Designing a minibinder against LptC

The starting design is a 74-residue minibinder modelled against LptC from Cytophagales, the periplasmic protein of the lipopolysaccharide export ABC transporter. All structures and mutation effects here come from structure prediction, not experiment.

Target sequence: MREAEHVEMFYSEAQVVKVKMLADLVYEFQNGDREFPKGIYLEFFDETGNLSSTLRANHAYYFKNEDQWRARGKVEVINLAKNEQLNTEELFWRPTKEEIHTESFVTIRMQNEVIYGEGLEAKQDMSSYTIKKPQGEFTIEENETPR

Starting binder sequence: MKIEAEIDEENKELNVYVTSESDELDDDEESELGKKMNEYIKIAKEKGLILRLMEFVDGENPSASKRVKLLLVV

The binder docks mainly through helix 1 and strand 3. Its M37, I41 and L53 pack against target F105, while N38 hydrogen-bonds to that residue's backbone and E55 to target Y116. Salt bridges join binder D28 to target K74, binder E30 and E55 to target R109, and binder K45 to target E118. Each variant is built on the baseline, the best design so far. Residues below are the binder's unless marked as the target's.

Problem: What do D28E in helix 1 and K66L in a loop do?

Solution: Predicted binding is essentially unchanged, so the baseline stays. The longer E28 preserves the salt bridge to target K74, and L66 only grazes target I140.

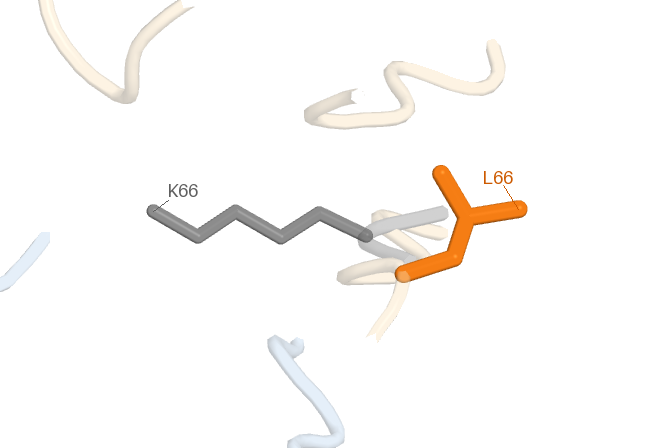
K66L, with no target residue near enough to draw; close-ups show old side chains in gray, new ones in orange and target residues in blue. The close-ups each come from a single predicted structure, whose polar contacts are dashed; only those that persist from model to model count as bonds in the text.

Problem: How do D27S and E30I in helix 1 fare with R67I in strand 4?

Solution: Predicted affinity holds about level, and none is kept. S27 removes a like charge near target E76, and I67 packs against target F138, but E30 and E55 no longer supply salt bridges to target R109. These effects may cancel.

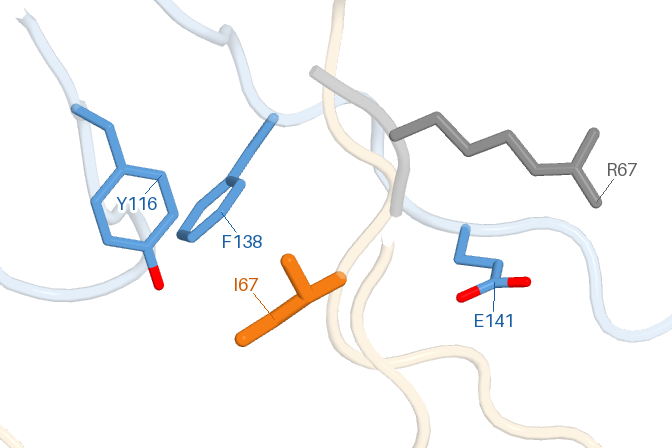
R67I with target Y116, F138 and E141.

Problem: What follows from L53E and E55Q in strand 3?

Solution: The result is a large predicted loss, with no reliable pose. L53 had rested on target F105 and Y116, where a charge is probably unwelcome, and glutamine cannot reproduce E55's salt bridge to target R109. Either could be responsible.

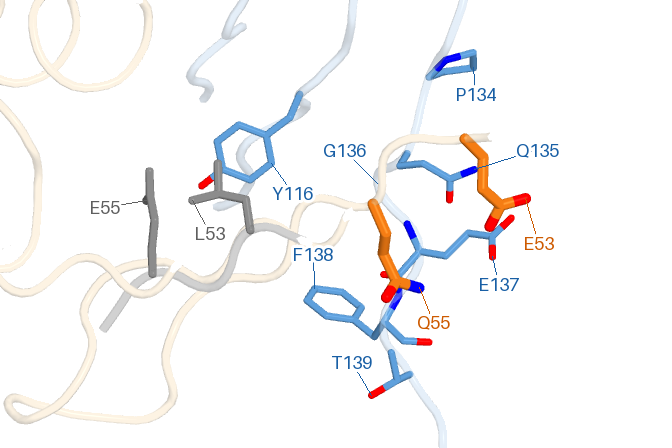
L53E and E55Q with target Y116 and P134 through T139.

Problem: What does R67L do alone in strand 4?

Solution: Predicted affinity falls sharply, and the binder cannot be placed with confidence. R67 only brushed target E137 and E142, and isoleucine was tolerated here alongside other mutations, so the contacts do not explain this.

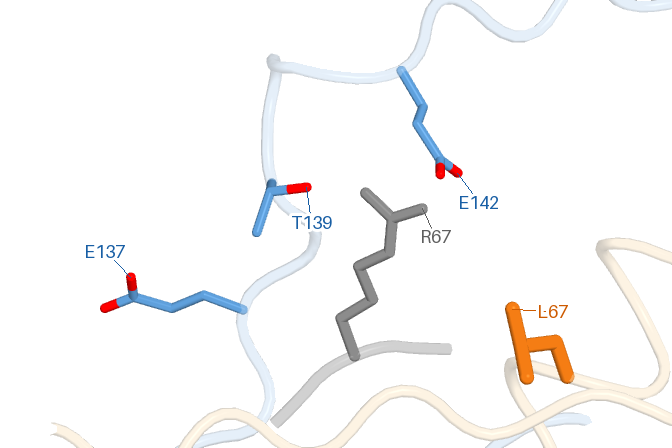
R67L with target E137, T139 and E142.

Problem: How does K69R in strand 4 compare?

Solution: Predicted binding is improved, and this becomes the baseline. The lysine had no consistent partner. In a shifted pose, arginine hydrogen-bonds to the backbone of target V114 and packs against target V114 and Y116. Its flat guanidinium group, rich in hydrogen-bond donors, likely suits a backbone beside an aromatic ring.

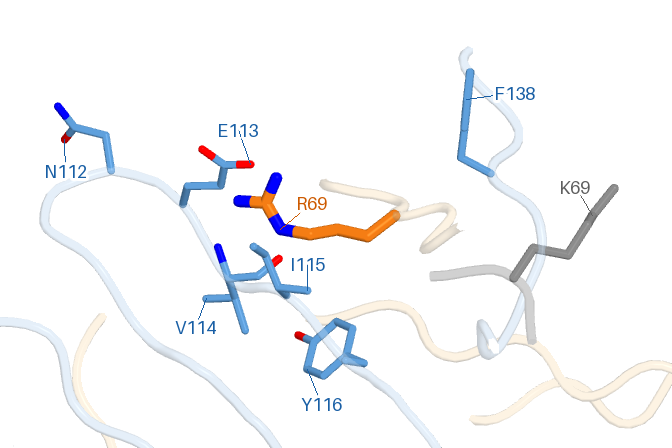
K69R with target N112 through Y116 and F138.

Problem: What happens with E30T in helix 1 and the loop mutations G48K and K66V?

Solution: Together they give a predicted gain and are carried forward. T30 packs against target N87 and T107, replacing the salt bridge to target R109 with a hydrogen bond. V66 meets target T145, while K48 finds no regular partner. As the pose moves, L33 reaches target Y116 and R69 reaches target Q135, though E55 loses its salt bridge. No single mutation can be credited.

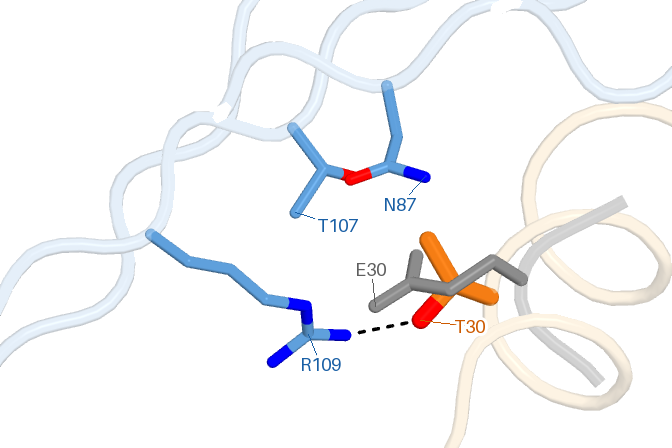
E30T with target N87, T107 and R109.

Problem: What comes of K35S in helix 1, E55P in strand 3 and V74I at the C-terminus?

Solution: This variant is predicted to bind worse and is dropped. S35 scarcely reaches target E89, where lysine packed, and I74 makes no lasting contact. P55 gives up the hydrogen bond to target Y116, and R69 loses its hold on target V114 and Y116. Proline, lacking a backbone NH, may also disturb the strand.

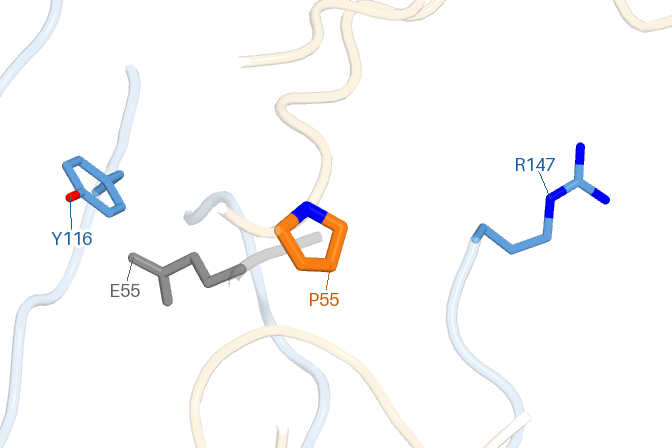
E55P with target Y116 and R147.

Problem: What is the effect of K45D in helix 1?

Solution: Predicted binding is reduced, so lysine stays. The salt bridge to target E118 becomes a meeting of two negative charges. That repulsion probably outweighs any relief from removing a positive charge near target K133.

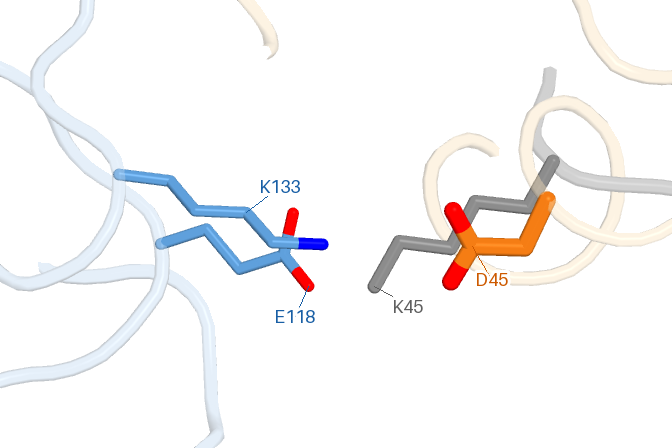
K45D with target E118 and K133.

Problem: How do K45N in helix 1, E55M in strand 3 and R69F in strand 4 fare?

Solution: Predicted affinity falls steeply, and the baseline stands. N45 lacks the salt bridge to target E118. M55 packs against target Y116 and F138 but loses the hydrogen bond, and F69 gives up arginine's bonds to target V114, Q135 and E137. The added nonpolar packing apparently cannot replace these polar links.

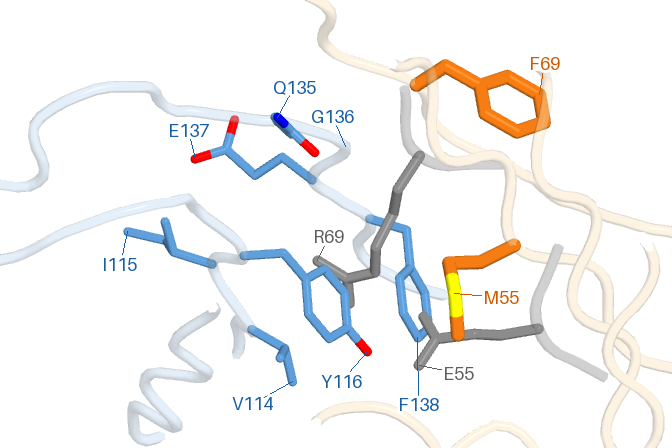
R69F and E55M with target V114 through Y116 and Q135 through F138.

Problem: What about E24I in a loop with E55Q in strand 3?

Solution: A large predicted loss rules out the pair. I24 gains packing against target R109, but Q55 hardly reaches target Y116, and R69 slips off target Y116 and Q135. Glutamate may be the better hydrogen-bond acceptor for that tyrosine, although E55Q is not isolated here.

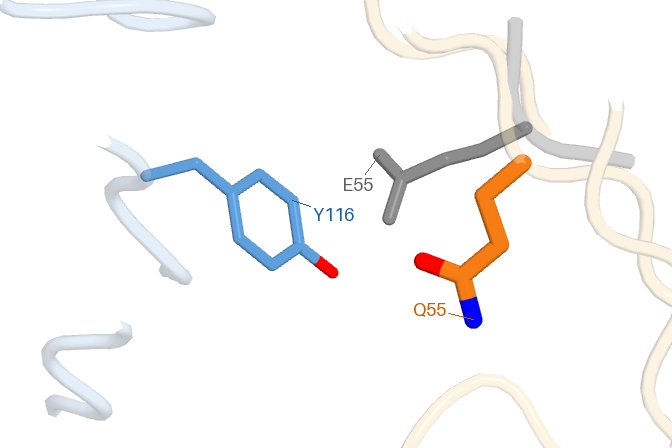
E55Q with target Y116.

Problem: What do S20K in strand 2 and L70F in strand 4 do?

Solution: Predicted affinity rises, and both enter the baseline. L70 had packed against target F138 and made a backbone hydrogen bond with target G136. In the shifted pose, F70 lies against target F105, Y116 and G117, and L72 meets target P134. A broad ring plausibly suits two aromatics and the space above a glycine. Position 20 has no stable contact either way, so L70F is the likelier cause, though it is not tested alone.

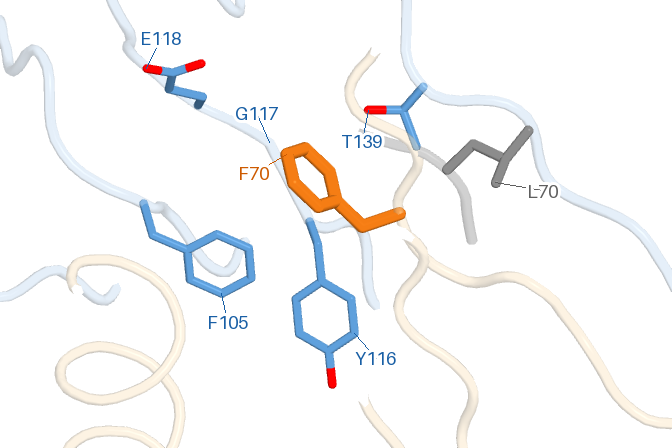
L70F with target F105, Y116, G117, E118 and T139.

Problem: How does R67E in strand 4 compare?

Solution: It is predicted to bind worse and is discarded. Arginine packed against target E142, whereas glutamate has no steady partner, and F70 leaves its aromatic patch. This acidic stretch of the target may repel the new negative charge.

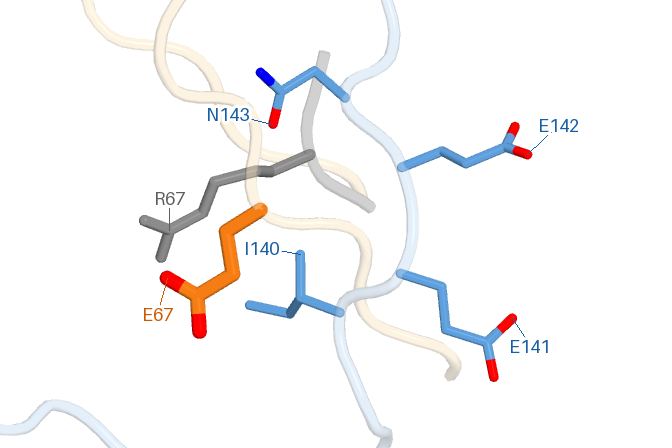
R67E with target I140 through N143.

Problem: What follows from N38K in helix 1?

Solution: Predicted binding is greatly reduced, and no dependable pose emerges. Asparagine's short amide hydrogen-bonded to the backbone of target F105. The longer, charged lysine probably cannot match that geometry.

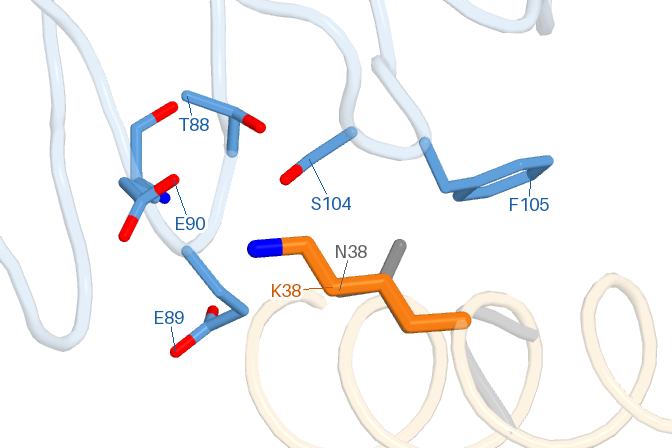
N38K with target T88 through E90, S104 and F105.

Problem: What does S31H do in helix 1?

Solution: It brings a predicted loss, so serine remains. Histidine keeps both the packing on target K74 and the hydrogen bond to target E89, and D27 gains a salt bridge to target R109. The pose moves, perhaps to fit the ring, but the contacts leave the loss unexplained.

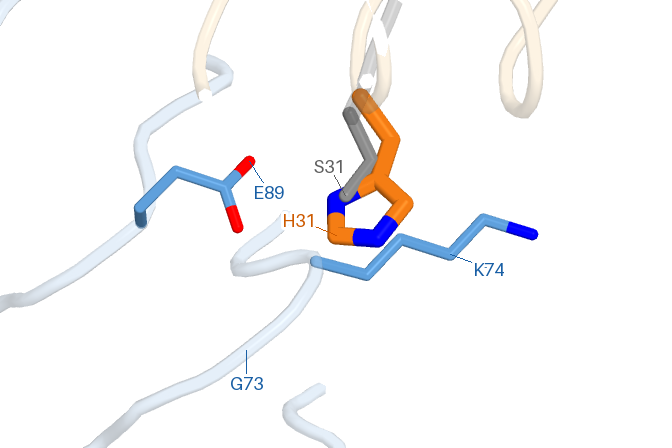
S31H with target G73, K74 and E89.

Problem: What comes of M37R and N38W in helix 1 with R69M in strand 4?

Solution: The variant is predicted to bind far worse, has no trustworthy pose and is set aside. It replaces M37's nonpolar packing on target F105 with a charge and removes the side chains that bonded to the backbone at target F105 and V114. Their separate costs are unknown.

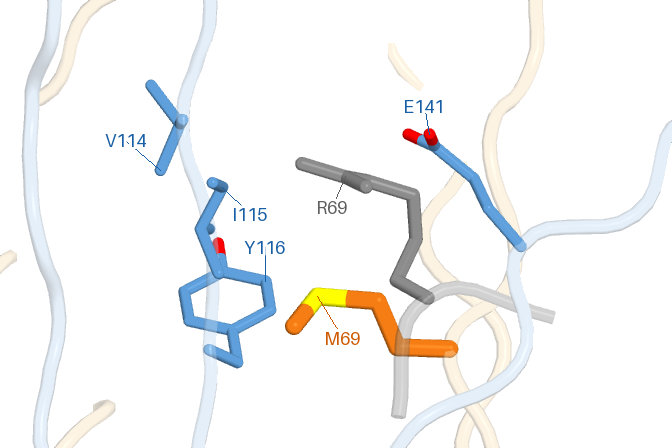
R69M with target V114 through Y116 and E141.

Problem: What is the effect of E13I in strand 2?

Solution: Predicted binding is about the same, and the baseline stays. Neither side chain engages the target consistently, which likely explains the indifference.

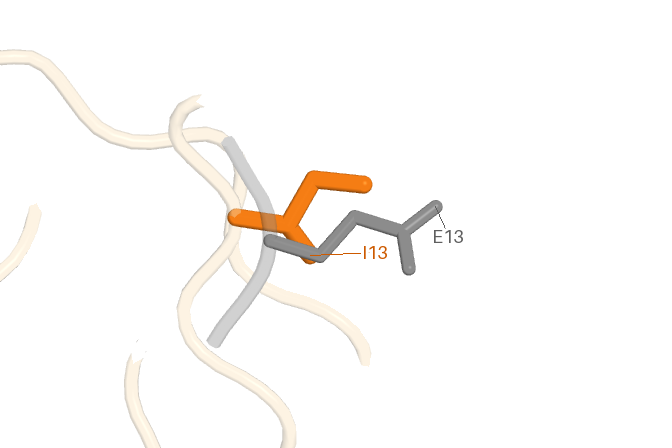
E13I, with no target residue near enough to draw.

The best design carries S20K, E30T, G48K, K66V, K69R and L70F. It has a confidently modelled interface and is predicted to bind far better than the start.

Final binder sequence: MKIEAEIDEENKELNVYVTKESDELDDDETSELGKKMNEYIKIAKEKKLILRLMEFVDGENPSASVRVRFLLVV

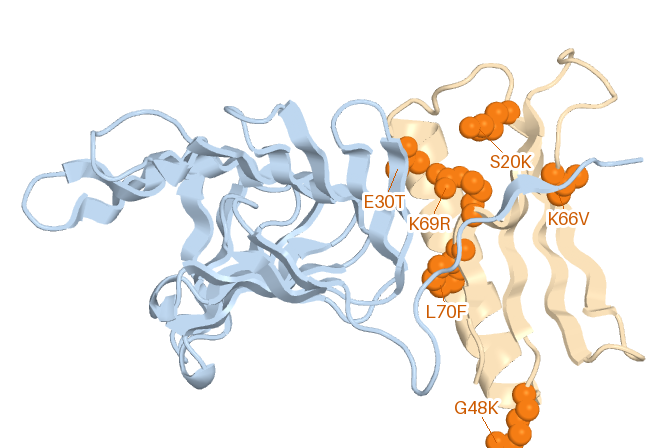
The final complex, with the target pale blue, the binder pale orange and side chains that differ from the start as orange spheres.

The predictions favor a binder that covers target F105 and Y116 with nonpolar side chains: L33, M37, I41, L53 and an aromatic ring at 70. Around these, they favor N38 and R69 for hydrogen bonds to the target backbone, and glutamate at 55 for target Y116, since every variant replacing it loses ground, albeit with other mutations present. At the edges, they favor lysine at 45 opposite target E118, arginine at 67 beside target E142, an acid at 28 opposite target K74 and a small serine at 31 near target E89. Salt bridges to target R109 appear dispensable. The predictions argue against acids facing target glutamates, bulkier residues at 31 or 38, and trading the polar anchors for nonpolar packing.